Mutations in a minibinder against a NifU N-terminal domain protein

The starting design is a 71-residue minibinder that lays two helices against its target, the NIF system FeS cluster assembly NifU N-terminal domain-containing protein from Mycoplasmatota. The target sequence may represent just one domain of that protein. All structures and changes in binding described here come from computation, not experiment.

Target: MSHYTQPRYKKNLAGEKFIKYGQTCADYLEFKYTLDENKIINLHFDAKGCAFMIASTDLLIEHFIGKNKEQILNFIDKYENFIKNGGNEQLENELGKLAIFKNVNEHPNRYFCATLFSSAIKEKLNE

Starting design: SRRQYKELAELLEELVIAAMEEVKEQIEELKKALAQSDPEEREYYRRQIEIKEQQLKELEEMLADVKKRRS

A model of the two together, with the target as the first chain:
């Protein structure tokens, strides 16, 4: 289970970073990124809390690296809509391992964990 | 593919189990904190334990659903 036990994009972050807290003070997410020619590079996170949060964040970042803001925002919309409504085989293939979160909205605490990063980075990219 | 769906189902089950173990560890740490708390802190720790126990119950239900779908 590499995306939870050995996440690729999780590390200690220094300097300026964006912080989001979960439902309790023990659950939090922080991240930072660099834009180079309107593409995301060096996107990393650190987190404490829910395994769903860590796995979803690592998987989302795997999709975001090298993409521009429009591509990232469009992918987030597909992901969040898929969580609520599912989708066809093409969408499931596009989401890859993120498809495990299908119908997670039926479980509010897991839904919040699975969408914490997507909602946070969407907010920052729209600033 | 059928192989891809099997792999996704296994990943989800493993993730739910990991989340359950994490919540169990959090409950044990909260119980230790409650045992060492001042009287004015005890209600805070009891409420945090209650919240985590409810989360564990929801995860147990989710695990049962995931296993049912795999069978």

Helix 1 of the binder makes mostly nonpolar contacts. Its L12, L15, V16 and A19 gather around target F52, and L15 also reaches target A51, A55 and F101. Binder L8 and L11 lie against target I100, with L11 also meeting K97, while binder Y5 hydrogen bonds to target E92. Further along, binder A18 rests on target Y4 and binder E22 on target G49. In helix 2, binder M62 touches target F52, H107 and R110, binder L59 lies against target R110, and binder E58 hydrogen bonds to target N109.

Mutation positions refer to the binder. Each variant is built from and compared with the incumbent, the best design up to that point.

1. M to Y at position 62 is predicted to enhance affinity. This helix 2 residue keeps target F52, H107 and R110 as neighbours, but now presents an aromatic ring in place of a flexible thioether. A broad, flat side chain plausibly fits better among two rings and a guanidinium group. Elsewhere, binder E22 gains contact with target C50, and binder Y5 loses its hydrogen bond to target E92. The variant becomes the incumbent.

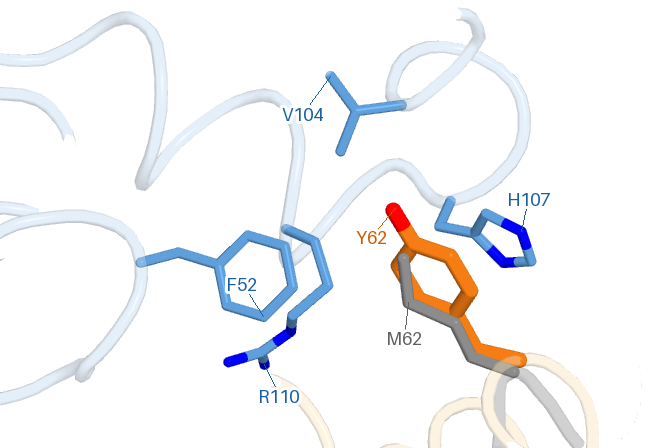
M to Y at binder position 62, with the old side chain in gray, the new one in orange, and target F52, V104, H107 and R110 in blue. Each close-up shows one of several predicted models, with close polar atoms joined by dashes; only those that persist from model to model count as bonds in the text.

2. With Y to H at position 62, the modelled grip on the target is far looser than before. Histidine touches the same target residues, F52, H107 and R110, so the identity of the partners does not explain the drop. The smaller, more polar ring may cover them less well, suggesting that aromaticity alone is insufficient. The incumbent keeps Y62.

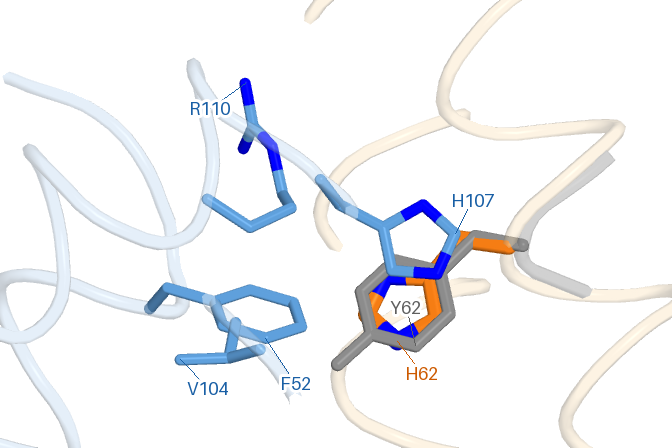
Y to H at binder position 62, shown with target F52, V104, H107 and R110.

3. L to W at position 59 probably leaves the binder holding the target much less tightly. Leucine, in helix 2, lies against target R110, and tryptophan reaches target F52 as well. However, binder A19 loses contact with target F52, and binder Q55 with target N109. The bulky indole may win its extra contact by displacing its neighbours. L59 stays.

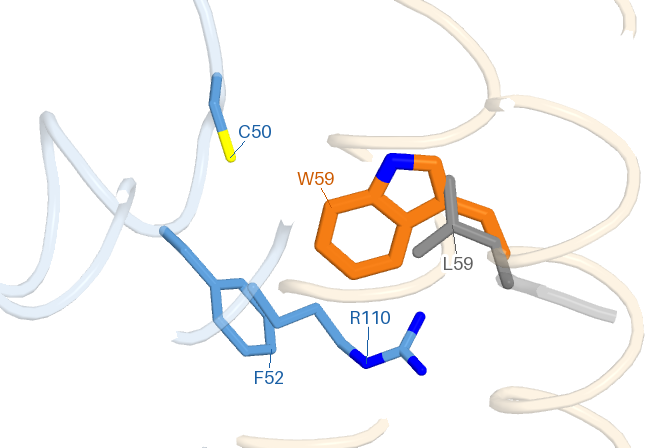
L to W at binder position 59, shown with target C50, F52 and R110.

4. For L to R at position 12, the predicted outcome is essentially no change in affinity. This helix 1 residue leaves target F52, settles against target I100, and hydrogen bonds to the backbone of target A99 and I100. Binder L15 meanwhile loses contact with target Y4. The long, flexible arginine seems to recover through polar bonds about what it surrenders in nonpolar contact. The mutation is not carried forward.

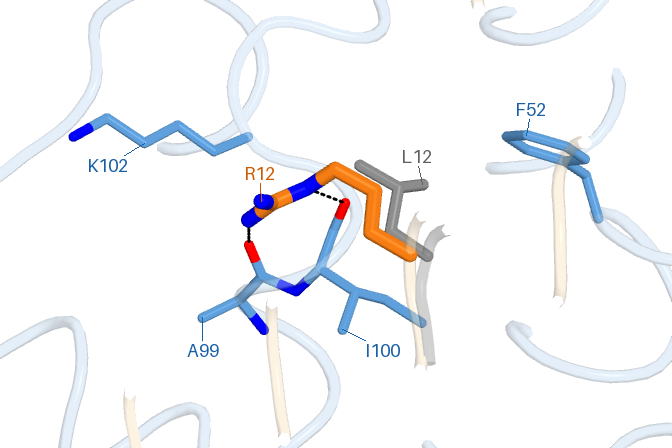
L to R at binder position 12, shown with target F52, A99, I100 and K102.

5. After A to G at position 18 together with L to Y at position 59, computed affinity is about unchanged. Lacking a methyl group, binder G18 only grazes target Y4. Binder Y59 keeps target R110, adds F52, and hydrogen bonds to the backbone of target A51. Binder E58 gains a salt bridge to target R110, while binder A19 again loses target F52, among other shifts. The hydrogen bond may help tyrosine compensate for crowding in a way tryptophan does not, but the paired mutations cannot be judged separately. Neither is kept.

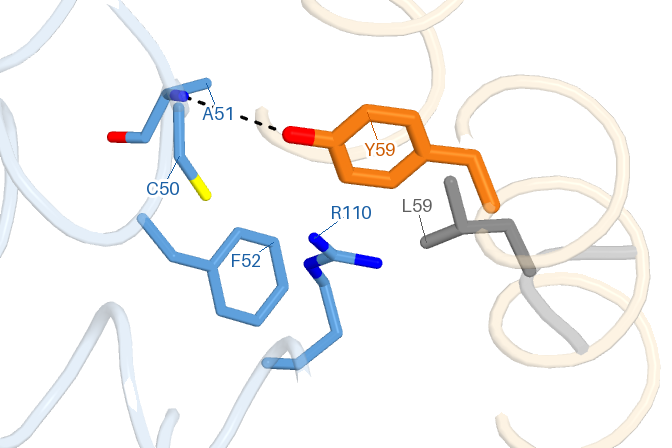
L to Y at binder position 59, shown with target C50, A51, F52 and R110.

6. If the binder takes on L to E at position 11 and V to T at position 16, its engagement with the target is expected to be severely impaired. Binder L11 lies against target M1, K97 and I100, whereas glutamate merely brushes M1. Threonine resembles valine in shape but replaces a methyl with a hydroxyl, and it nearly loses target F52. Both mutations make the nonpolar face of helix 1 more polar, a likely cost that new hydrogen bonds from binder D65 and R69 do not offset. The incumbent stands.

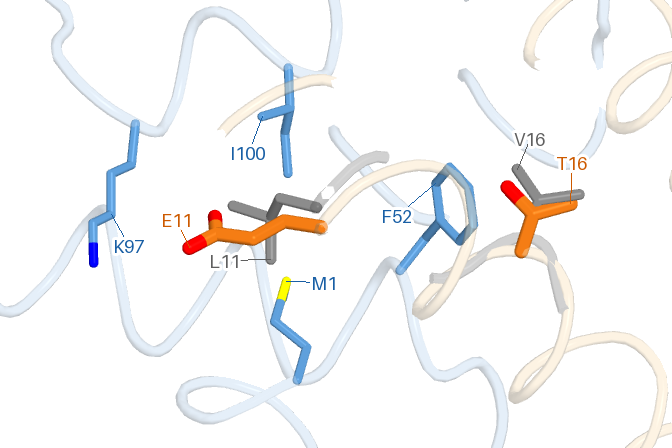
L to E at binder position 11 and V to T at position 16, shown with target M1, F52, K97 and I100.

7. Y to L at position 62 is predicted to reduce affinity. Leucine still meets target F52, H107 and R110, but offers them a shorter, branched surface. Taken with methionine and histidine, this suggests that the site prefers a large, flat side chain, and that hydrophobicity alone does not suffice. Y62 is retained.

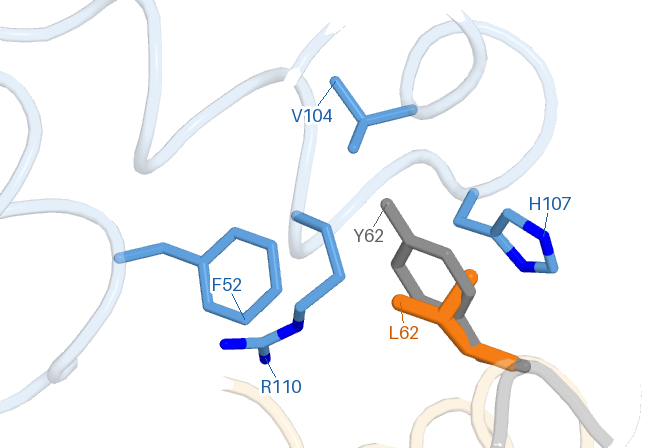
Y to L at binder position 62, shown with target F52, V104, H107 and R110.

8. With L to R at position 59, the predicted hold on the target is far weaker. The modelled complex is too uncertain for the new contacts to be described. The original leucine lies against target R110, so repulsion between two positive side chains is a possible, though unconfirmed, explanation. The incumbent keeps L59.

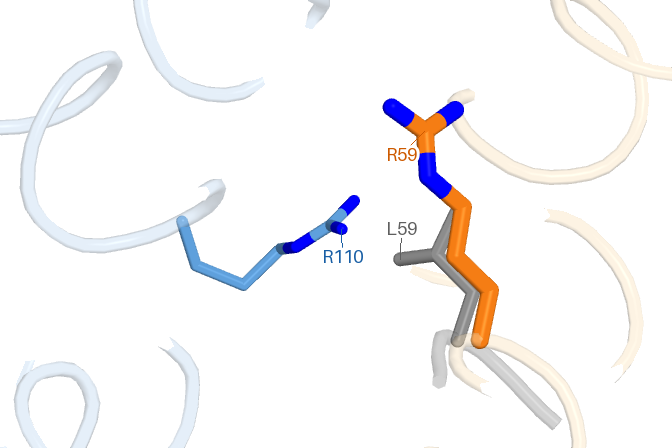
L to R at binder position 59, shown with target R110.

9. Q to D at position 55 probably leaves the binder attached more tightly. Glutamine, in helix 2, simply rests against target N109. Aspartate keeps that contact, hydrogen bonds to N109, and forms a salt bridge with target R110. A short acidic side chain appears well matched to this amide and positive charge. Binder R69 also gains contact with target N103, although binder E22 loses target C50 and binder D65 now lies near the similarly charged target E106. This variant, carrying D55 and Y62, becomes the incumbent.

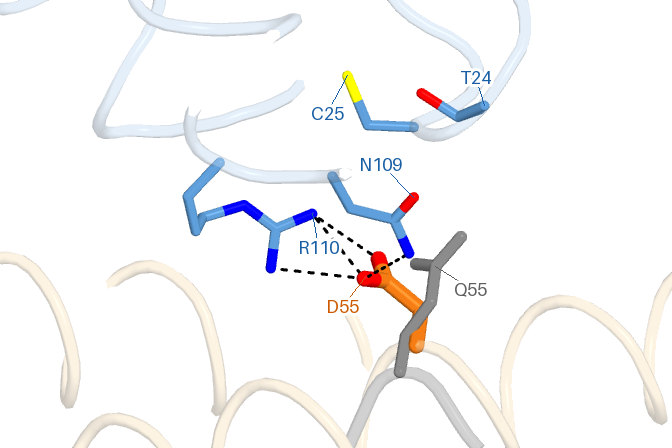
Q to D at binder position 55, shown with target T24, C25, N109 and R110.

10. For Y to L at position 62, now alongside D55, the predicted outcome is a loss of affinity. In this incumbent the tyrosine touches target V104 as well as F52, H107 and R110, and leucine falls short of V104. Binder R69 loses a salt bridge to target E106, while binder E58 gains one to target R110. The agreement with variant 7 supports the inference that tyrosine's size and shape matter, and Y62 stays.

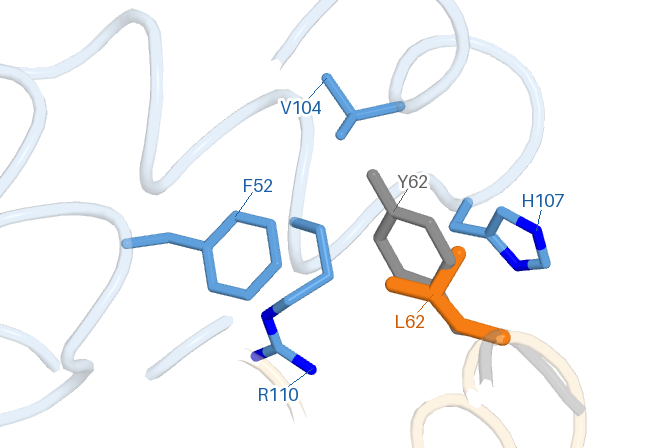
Y to L at binder position 62 in the D55 background, shown with target F52, V104, H107 and R110.

11. Following L to E at position 11 and V to I at position 16, predicted affinity remains about the same. Binder E11 trades leucine's contact with target I100 for a salt bridge to target K97, and binder I16 maintains contact with target F52. Binder E14 gains a hydrogen bond to the backbone of target M1, while binder L8 loses target K97. Glutamate at position 11 can therefore be accommodated, which casts suspicion on the threonine in variant 6. The incumbent has changed in between, however, so the comparison is imperfect. Neither mutation is adopted.

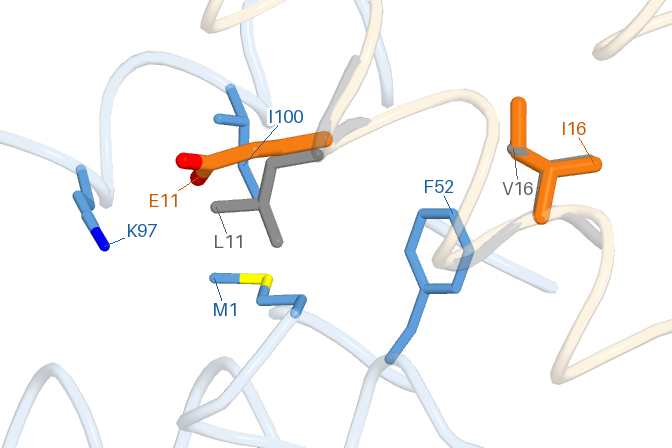
L to E at binder position 11 and V to I at position 16, shown with target M1, F52, K97 and I100.

12. If the binder takes on Q to R at position 4, its engagement will likely be preserved. Glutamine, near the start of helix 1, has no lasting contact with the target, and arginine only skims target N93. Binder L11 loses contact with target I100 at little apparent cost. Position 4 seems too peripheral for the added charge to matter, and Q4 remains.

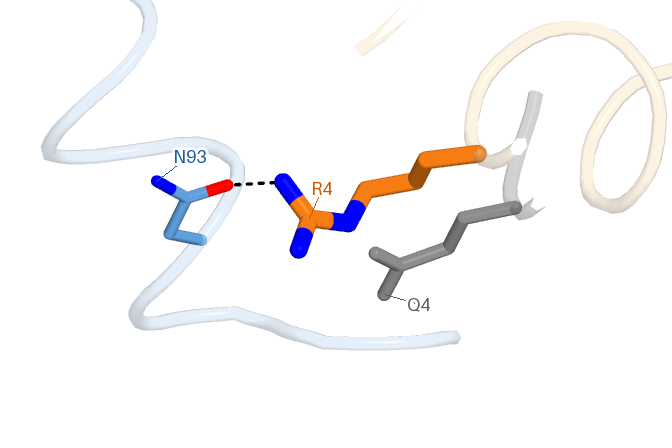
Q to R at binder position 4, shown with target N93.

13. K to R at position 52 combined with E to I at position 61 is predicted to be affinity-neutral. Both lie in helix 2. Binder K52 is in marginal contact with target C25 and A26, and arginine is similarly marginal against target T24 and A26. Position 61 does not consistently reach the target as either residue, so the added hydrophobic surface presumably has nothing there to bury against. The incumbent is unchanged.

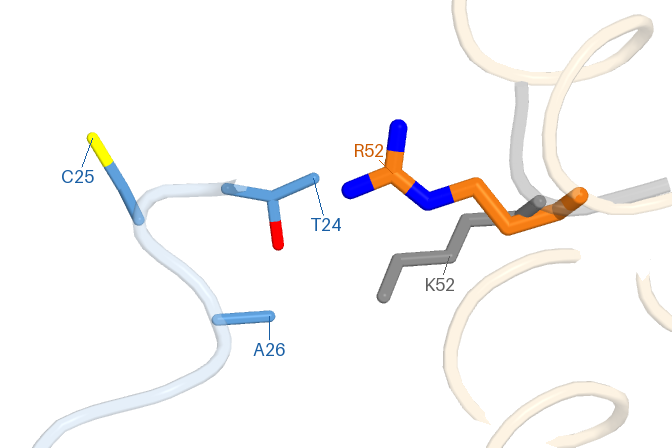
K to R at binder position 52, shown with target T24, C25 and A26.

14. With R to K at position 69, the computed grip is about as tight as before. Arginine, near the end of helix 2, touches target N103 and forms a salt bridge with target E106, whereas lysine holds on to neither. Binder E22 gains contact with target G49, and binder E58 hydrogen bonds to target N109. These gains may compensate, or the outlying salt bridge may contribute little. R69 is retained.

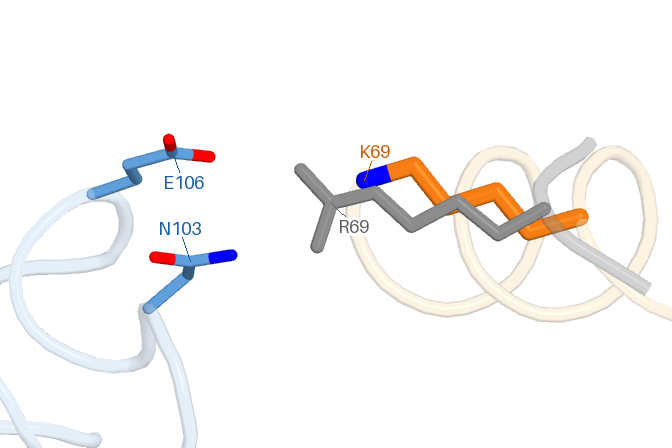
R to K at binder position 69, shown with target N103 and E106.

15. A to I at position 18 together with E to Q at position 22 probably makes the binder hold the target more tightly. Both lie in helix 1. Isoleucine keeps alanine's contact with target Y4 and extends to target A51, although binder L15 loses Y4. Binder E22 only grazes target Y4 and G49, but glutamine hydrogen bonds to Y4 and to the backbone of G49 and A51, and nestles against target C50 and A51. Unlike a carboxylate, its neutral amide can both donate and accept hydrogen bonds, which should suit exposed backbone. Neither mutation is tested alone, so the predicted gain belongs to the pair. Both enter the new incumbent.

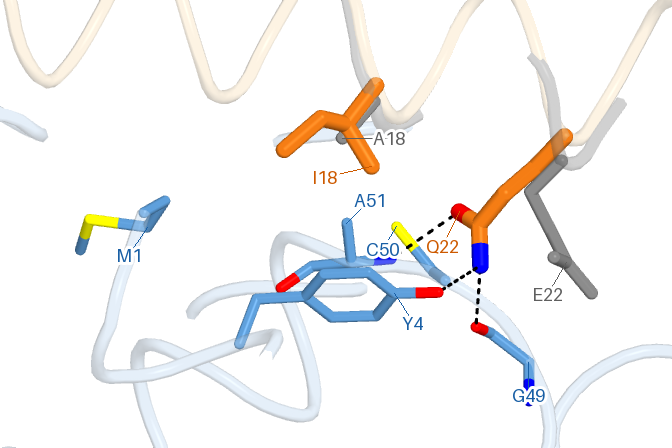
E to Q at binder position 22 and A to I at position 18, shown with target M1, Y4, G49, C50 and A51.

16. For L to F at position 12, the predicted outcome is a large loss of affinity. Phenylalanine keeps leucine's contact with target F52 and adds target I100, and binder D65 is no longer close to target E106. These changes do not account for the loss. Since flexible arginine is tolerated in variant 4, the difficulty may be fitting a wide, rigid ring into this space. L12 stays.

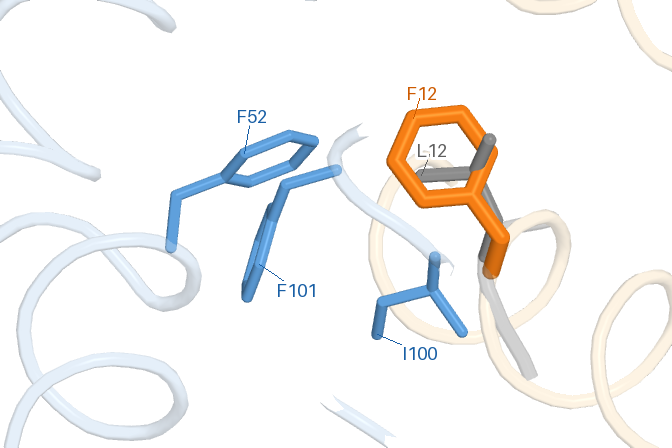
L to F at binder position 12, shown with target F52, I100 and F101.

17. After D to Q at position 65, modelled affinity is essentially unchanged. Aspartate, in helix 2, sits near the negative charge of target E106. Glutamine removes that pairing and hydrogen bonds to target E106 and H107, while binder I18 loses contact with target A51. The local chemistry looks more favorable, but bonds at the edge of an interface may gain little over bonds to water. The mutation is not kept.

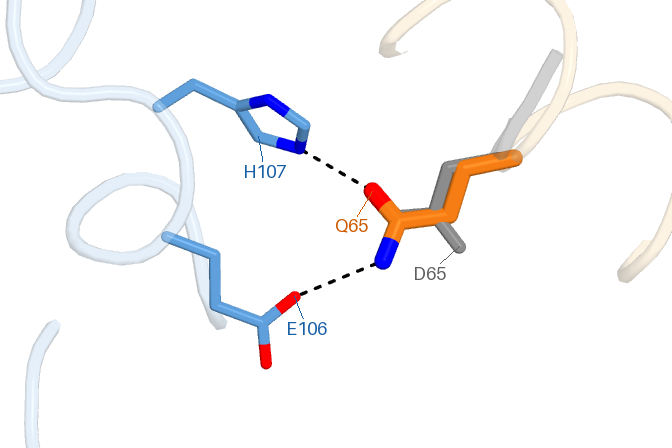
D to Q at binder position 65, shown with target E106 and H107.

The best design overall is variant 15, which carries A to I at position 18, E to Q at position 22, Q to D at position 55 and M to Y at position 62. It is predicted to bind far better than the starting design, and its interface is modelled with confidence.

Final design: SRRQYKELAELLEELVIIAMEQVKEQIEELKKALAQSDPEEREYYRRQIEIKEQDLKELEEYLADVKKRRS

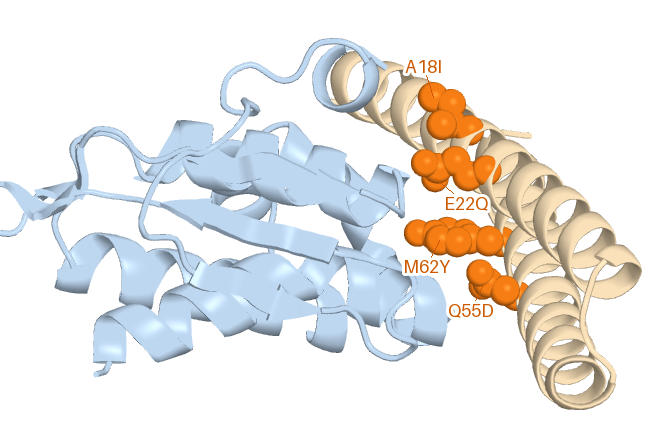
The final complex, with the target in pale blue, the binder in pale orange, and side chains that differ from the start as orange spheres.

For this target, the predictions favor a nonpolar core around target F52, supplied by binder L12, L15, V16 and A19 and extended by binder L8 toward target I100. They favor tyrosine over methionine, leucine or histidine at binder position 62, among target F52, V104, H107 and R110. On one flank, they favor a short acid at position 55 facing target N109 and R110. On the other, they favor the combination of a branched nonpolar residue at position 18 and a neutral amide at position 22, against target Y4 and the G49 to A51 segment.

The predictions disfavor phenylalanine at binder position 12, tryptophan or arginine at position 59, and the combination of glutamate at 11 with threonine at 16. The mutations tried at the outlying positions 4, 52, 61, 65 and 69 make little predicted difference, so the modelled interface depends chiefly on the fit around target F52 and the polar groups on either side of it.